# Shaping a minibinder against TusD

An arginine on a strand of the target, sulfurtransferase complex subunit TusD from Chloroflexota, is cradled by the backbone of an 83-residue minibinder. Beside it, a binder strand pairs with the target's strand, flanked by the binder's three helices.

Target sequence: MRFSILVLESPYQRQAADSAYRFARAVLEKGHQIRGIFFYMNGVHNANKYQKPPGERNLGTLWTQLQQEHNLDFVACIAASTWRGMNEDLALPGFRIAGLGQLALMIQESDRLVTFGG

Starting binder: QEEEEEEEAERQLEEVIKQPEPKGIFFVKDGEVKELQTPPPSSAFALLMAILREIASFASEEDREEFFKEFRALLRELRKKEQ

Here is the predicted structure of the unmutated complex.
């Protein structure tokens, strides 16, 4: 089964970003496919390469490891990024910056869309 | 606890998979899986609209303003391509 994931919350604010990561791992561990993960609103901060959470696992490192291991399509929304001071120079390896048109393609090309956050 | 969170992710996955529909749109909020109830989508754009409207229903006022600004920009781009 093919999944896309929409992440709406920054890492470390609440549990949604970490829950999305764990869900993504469960999808892959059960032999399903991830078409893409789209980071929107405050979720664009998951792509920031300067994450240094004191006393917590580094979710940015975990996202990059997951992306590289499975060659996944991770997109941080360009408009949401611009609004929040996030850009390509600040992005972790494996994240590209693109618009809501890519989310529409992910929705079209997936059997399931699962949104975390809000 | 780490084990409880991993079990929760597997439970959420099973809930999403067991739905009989060929396409499903879900929100995970406070650990609960909720399926978005929409009319059968005629296009990816219509699905995107439904998802963005659901997000707006629980977004802060600031996030709603950002949503509508970005949505208007997308619509302007689509109208430019038609002209």
């Amino acid at each position: 089964m093919r999944f896309s994931i929409l992440v709406l919350e920054s890492p470390y604010q609440r549990q949604a970003a970490d829950s999305a990561y764990r869900f993504a791992r469960a999808v892959l561990e059960k032999g399903h496919q991830i078409r893409g993960i789209f980071f929107y609103m405050n979720g664009v901060h998951n792509a920031n390469k300067y994450q240094k959470p004191p006393g917590e696992r580094n979710l940015g490192t975990l996202w990059t490891q997951l992306q590289q291991e499975h060659n996944l399509d991770f997109v941080a929304c360009i408009a949401a990024s611009t609004w929040r001071g996030m850009n390509e120079d600040l992005a972790l390896p494996g994240f590209r910056i693109a618009g809501l048109g890519q989310l529409a393609l992910m929705i079209q090309e997936s059997d399931r869309l699962v949104t975390f956050g809000g | 606890q780490e084990e409880e969170e991993e079990e929760e992710a597997e439970r959420q996955l099973e809930e999403v998979i067991k739905q009989p529909e060929p396409k499903g749109i879900f929100f995970v909020k406070d650990g609960e899986v909720k399926e978005l109830q929409t009319p059968p989508p005629s296009s990816a754009f219509a699905l995107l609209m439904a998802i963005l409207r659901e997000i707006a229903s629980f977004a802060s006022e600031e996030d709603r303003e950002e949503f509508f600004k970005e949505f208007r920009a997308l619509l302007r781009e689509l109208r430019k391509k038609e002209q």

All structures and binding effects described here are computed, not measured. Each trial alters the template, meaning the best design so far, and is compared with it. Changes always refer to binder residues.

## Trial 1: F58Y

Problem: F58Y adds a hydroxyl to a ring in helix 2. How does the complex respond?

Solution: The change is predicted to stabilize the complex and enters the template. F58 packs against target L8 and G118, whereas Y58 keeps only G118. Elsewhere, binder F45, E62 and F67 gain contact with target A104, W83 and L100, respectively, so the benefit may be indirect.

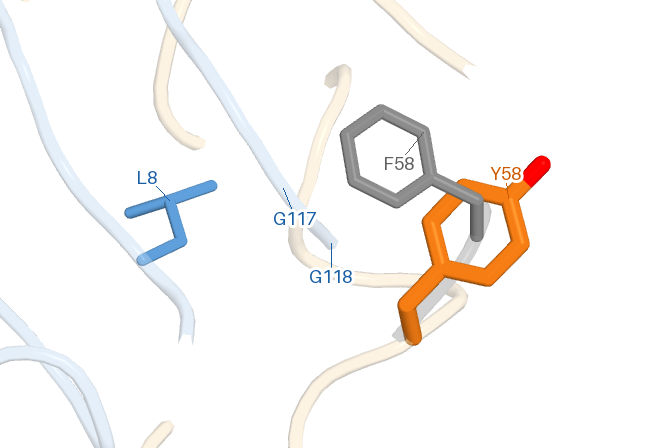
F58Y near target L8, G117 and G118, with the old side chain gray, the new one orange and target residues blue. Here and below, any dashes link polar atoms that lie close in one sampled model; the discussion ignores those that don't recur across predictions.

## Trial 2: E70P

Problem: What happens when E70P puts proline into helix 3?

Solution: Proline is predicted to destabilize the complex. E70 hydrogen-bonds to the backbone of target A79 and packs against A79 and L100. P70 touches target Y40 and A79 but loses the hydrogen bond and L100. Several helix 2 contacts also disappear, perhaps because proline distorts the neighboring helix 3.

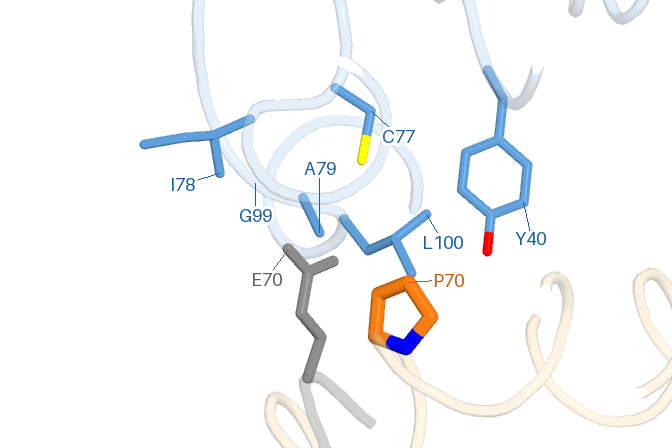
E70P with target Y40, A79 and L100.

## Trial 3: A9L

Problem: A9L enlarges a side chain in helix 1. What is the effect?

Solution: This change is predicted to destabilize the complex. A9 rests against target R22, and L9 also reaches F23. However, binder E5 stops packing against R22 and binder Q12 leaves F23, suggesting that the extra bulk displaces its neighbors.

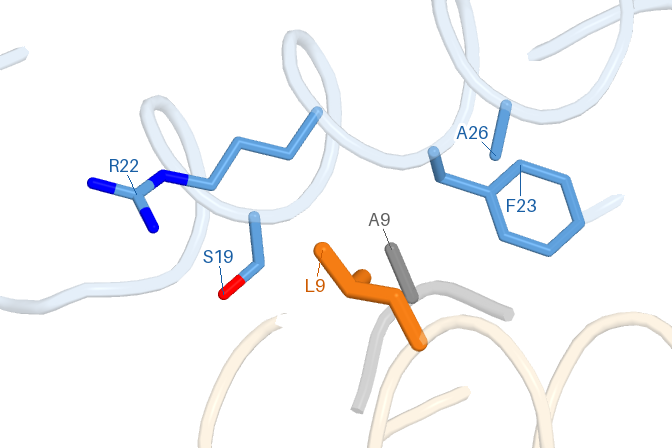
A9L beside target R22, F23 and A26.

## Trial 4: F26H

Problem: How does F26H, which puts a smaller, polar ring on the binder's strand, compare?

Solution: Histidine is predicted to destabilize the complex. F26 packs against target R112 and V114 while its backbone pairs with L113 and T115. H26 keeps everything except the R112 contact. Phenylalanine's broader face probably covers the arginine better.

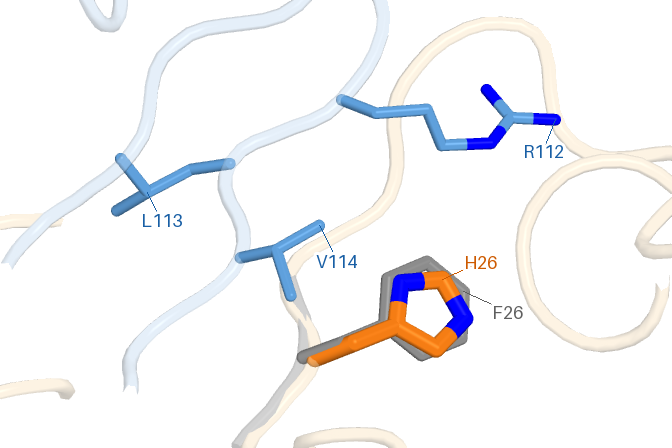
F26H with target R112, L113 and V114.

## Trial 5: G24D

Problem: G24D introduces a charged side chain early in the strand. What follows?

Solution: The change is predicted to destabilize the complex severely. G24 makes backbone hydrogen bonds with target D111 and L113. With D24, no reliable bound arrangement emerges, so the cause is uncertain. Crowding, repulsion from D111 or a backbone shape that needs glycine could each contribute.

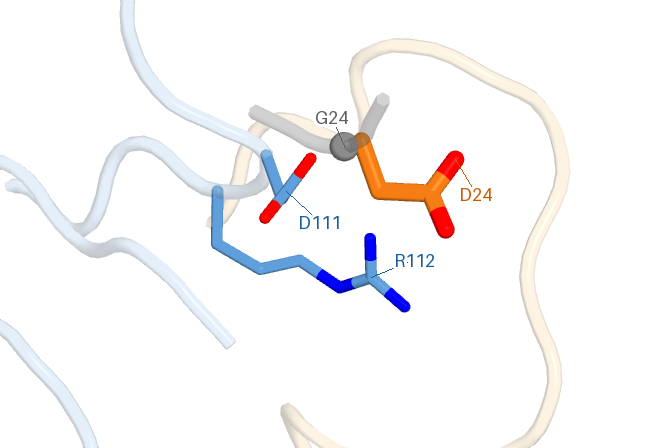
G24D near target D111 and R112.

## Trial 6: V16K, L48I, I55V, Y58W

Problem: V16K in helix 1 accompanies L48I, I55V and Y58W in helix 2. How does the set fare?

Solution: Together they are predicted to destabilize the complex greatly. V16 packs against target R112 and V114 and hydrogen-bonds to R112 through its backbone, whereas K16 holds no lasting contact. Position 48 trades target L103 and I107 for A104, V55 retains L8 and M41, and position 58 moves from G118 to L8 and G117. Lysine near an arginine is a plausible liability, but no change is tested alone.

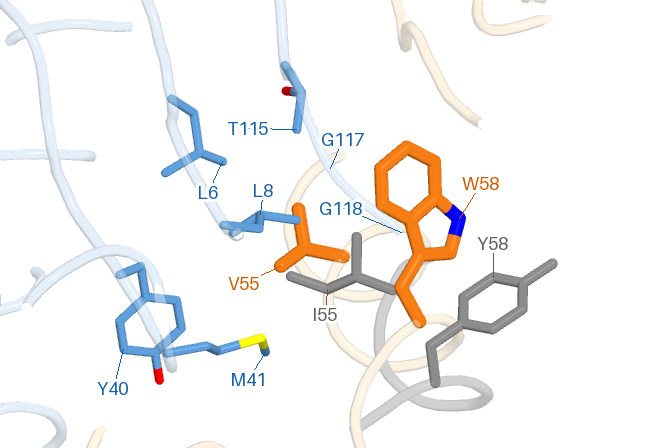
I55V and Y58W with target L8, M41, G117 and G118.

## Trial 7: E21D

Problem: E21D shortens an acidic side chain in the loop before the strand. Does it matter?

Solution: Aspartate is predicted to stabilize the complex and joins the template. Both residues hydrogen-bond to target R112 through the backbone, and binder F67 loses its packing against target L100. These contacts do not explain the gain, though aspartate may suit the loop's shape.

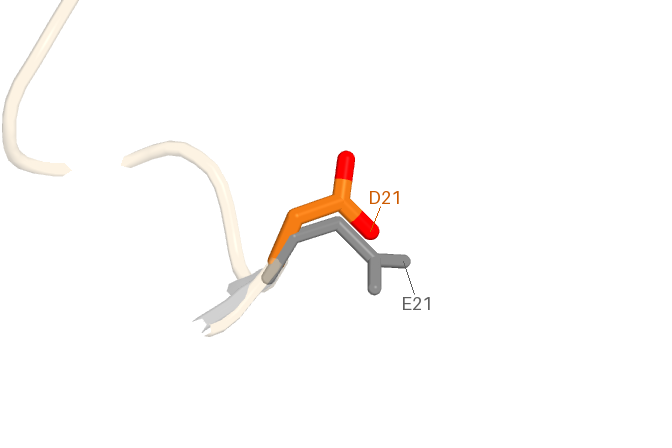
E21D, with no target residue close enough to draw.

## Trial 8: A59E

Problem: What does A59E do in the loop between helices 2 and 3?

Solution: It is predicted to destabilize the complex strongly. A59 only grazes target M41, and E59 finds no consistent partner. Binder E66 gains contacts with target A80 and R84, suggesting a shift in placement. A long, charged side chain may fit poorly beside the nonpolar methionine.

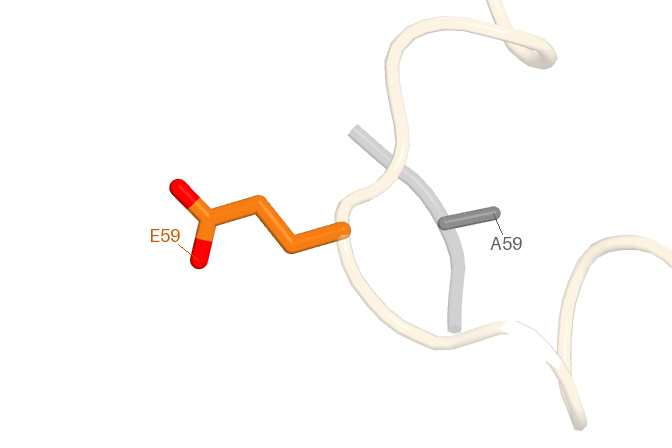
A59E, with the old binder overlaid on the new pose and no target residue near enough to draw.

## Trial 9: K23S, F26Q, K29T, L48M

Problem: K23S, F26Q and K29T alter the strand and its approach, while L48M alters helix 2. What is their joint effect?

Solution: The combination is predicted to destabilize the complex sharply. K23 hydrogen-bonds to the backbone of target I107, Q108 and S110, and S23 loses this hold. Q26 hydrogen-bonds to target R112 but gives up V114 and the pairing with T115. Position 29 stays peripheral, and M48 exchanges target L103 and I107 for L100. Binder G24 also comes unpaired. The strand appears to loosen, although no single change can be blamed.

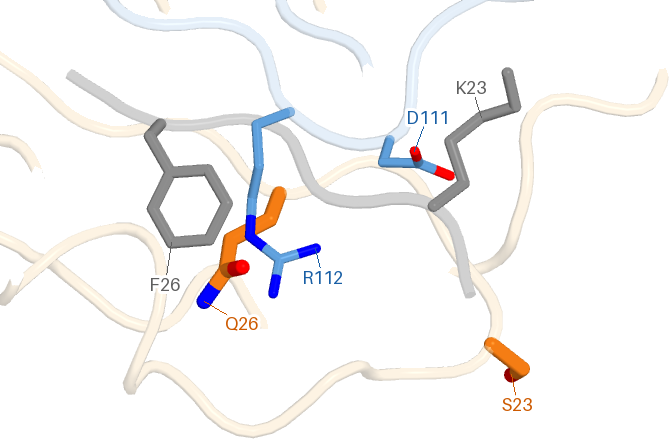
F26Q and K23S near target D111 and R112, with the old binder overlaid on the new pose.

## Trial 10: V28I

Problem: V28I adds a carbon to a strand side chain. How does the design compare?

Solution: The predicted stability of the complex is essentially unchanged, so the template keeps valine. Both residues pair with target T115 and pack against F116. I28 also reaches target F23 and V114, so there seems to be room here, with little reward for filling it.

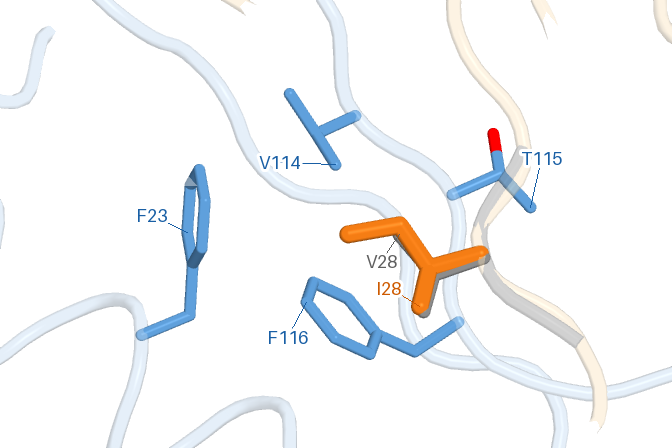
V28I with target F23, V114, T115 and F116.

## Trial 11: F67M

Problem: What comes of F67M, which replaces a ring in helix 3 with a flexible chain?

Solution: Methionine is predicted to stabilize the complex and is carried forward. In the template, F67 only brushes target Y40, whereas M67 packs against target M41. Flexibility probably lets it settle onto a nonpolar surface that the rigid ring fits less well.

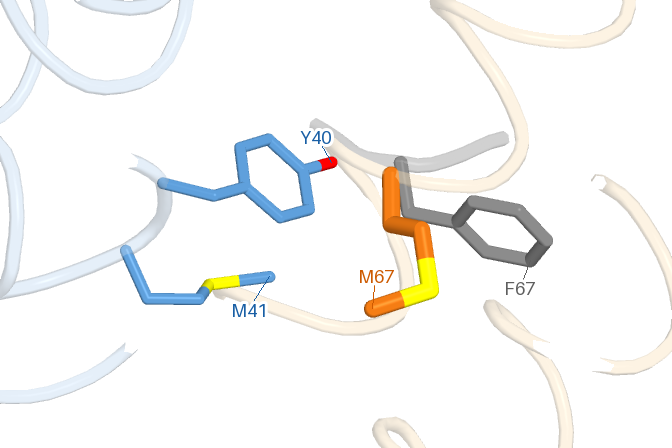
F67M beside target Y40 and M41.

## Trial 12: F71Y

Problem: F71Y adds a hydroxyl in helix 3. What results?

Solution: The change is predicted to leave the complex about as stable, and it is not adopted. Either ring makes only glancing contact with target L100, so the hydroxyl apparently has little to gain or disturb.

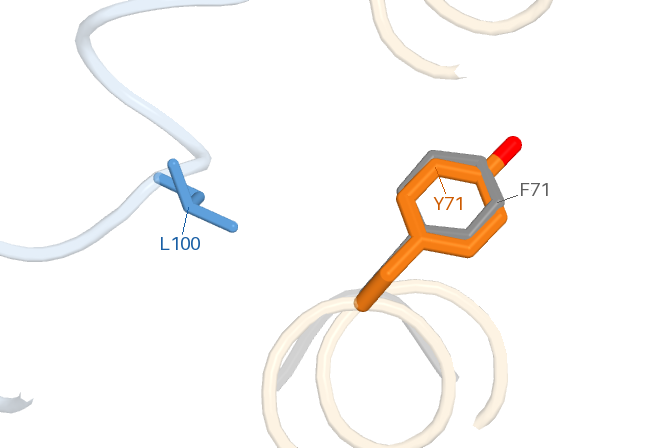
F71Y near target L100.

## Trial 13: F26D

Problem: How does the complex respond to an acid on the strand, F26D?

Solution: Aspartate is predicted to destabilize the complex. It replaces the ring's packing against target R112 with a salt bridge, while keeping the strand pairing and V114 contact. However, the backbones of binder V16 and Q19 lose their hydrogen bonds to R112. The ring may hold the arginine in position for those bonds better than an opposite charge does.

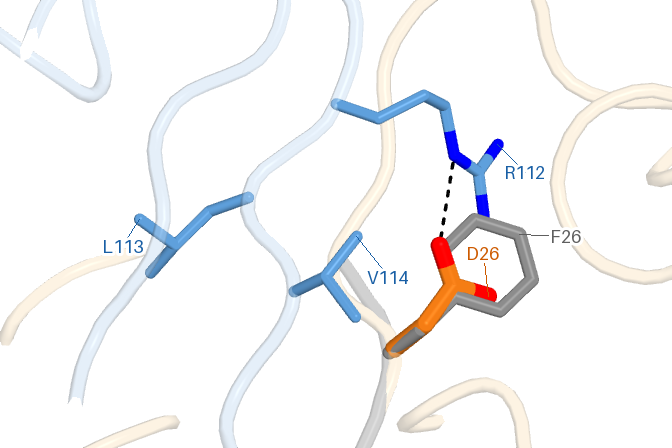
F26D with target R112, L113 and V114.

## Trial 14: E5P

Problem: E5P places proline near the start of helix 1. What is the effect?

Solution: Little change in stability is predicted, and the template keeps E5. Glutamate forms a salt bridge with target R22 but lies near the like-charged D18. P5 still packs against R22, while both its own salt bridge and that of binder E2 vanish. Relieved repulsion may offset the lost attraction, and proline is often tolerated near a helix's beginning.

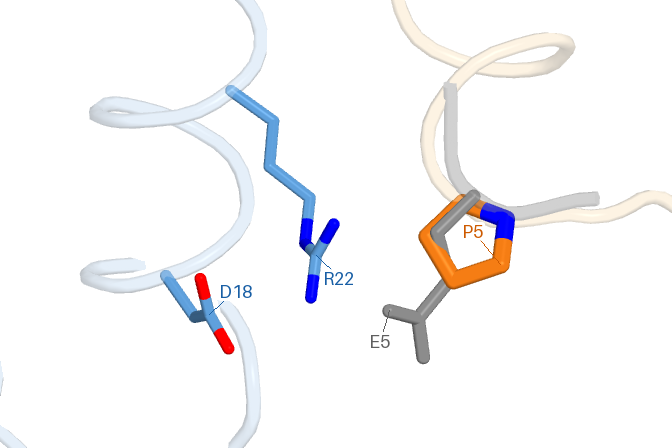
E5P with target D18 and R22.

## Trial 15: F26L

Problem: F26L keeps the strand position nonpolar but removes its ring. What follows?

Solution: Leucine is predicted to destabilize the complex greatly. It loses F26's packing against target R112 and V114 and its pairing with L113, keeping only the backbone link to T115. Binder D21, K23 and G24 lose hydrogen bonds too. Hydrophobicity alone seems insufficient: of the residues tried here, only phenylalanine packs against both R112 and V114.

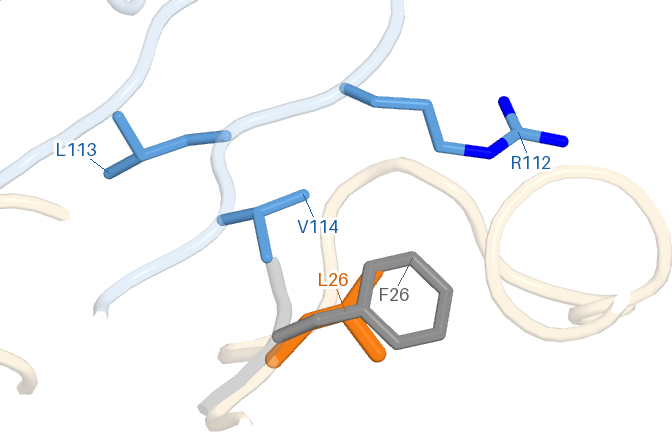
F26L with target R112, L113 and V114.

## Trial 16: Q19N, D30R, F45L, R53L

Problem: Q19N and D30R alter the loops flanking the strand, while F45L and R53L alter helix 2. How does the group fare?

Solution: The group is predicted to stabilize the complex and enters the template. N19 preserves the backbone hydrogen bond to target R112. R30 loses D30's faint contact with target R14, L45 touches target A104 less than F45 does, and position 53 engages the target in neither form. Binder M67 gains packing against target Y40. The contacts offer little explanation, and no individual change can be credited.

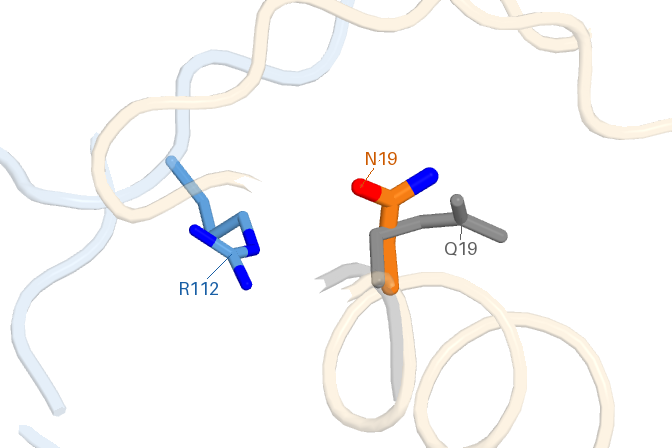
Q19N beside target R112.

## Trial 17: I51L

Problem: I51L moves a side-chain branch in helix 2. Does it matter?

Solution: The complex is predicted to be about equally stable, so I51 stays. Isoleucine packs against target I107 and L113, and leucine against L6 and L113. One nonpolar contact seems to substitute for another.

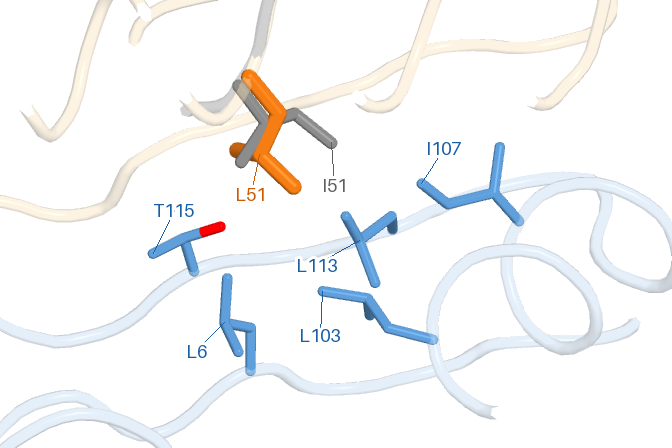
I51L among target L6, I107 and L113.

## What this target wants

The best design comes from trial 16 and carries Q19N, E21D, D30R, F45L, R53L, F58Y and F67M. Its interface is modelled confidently, and it is predicted to form a much more stable complex than the starting binder.

Final binder: QEEEEEEEAERQLEEVIKNPDPKGIFFVKRGEVKELQTPPPSSALALLMAILLEIASYASEEDREEMFKEFRALLRELRKKEQ

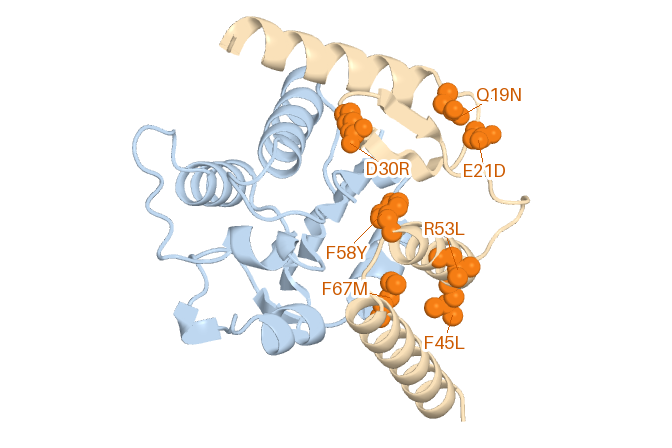
The final complex, with the target pale blue, the binder pale orange and side chains that differ from the start as orange spheres.

The predictions favor an intact binder strand from G24 to V28, paired with target D111, L113 and T115. They favor glycine at 24 and phenylalanine at 26, where the ring covers target R112 and V114. The backbone of binder V16, N19, D21 and P22 cradles R112, with aspartate preferred to glutamate at 21. Binder K23 grips the target backbone nearby, though it and V16 are altered only in combinations.

Around this core, the favored designs keep a small residue at 9, flexible methionine at 67 against target Y40 and M41, tyrosine at 58 beside G118, and glutamate at 70 near Y40 and A79. Binder L13, I17, L47, L48, I51 and I55 supply nonpolar packing, while positions 5, 28, 51 and 71 tolerate the substitutions tried.

The predictions argue against removing the ring at 26, placing acids at 24 or 59, adding bulk at 9 and putting proline at 70. An added contact or salt bridge appears to offer little when it disturbs the interactions around it.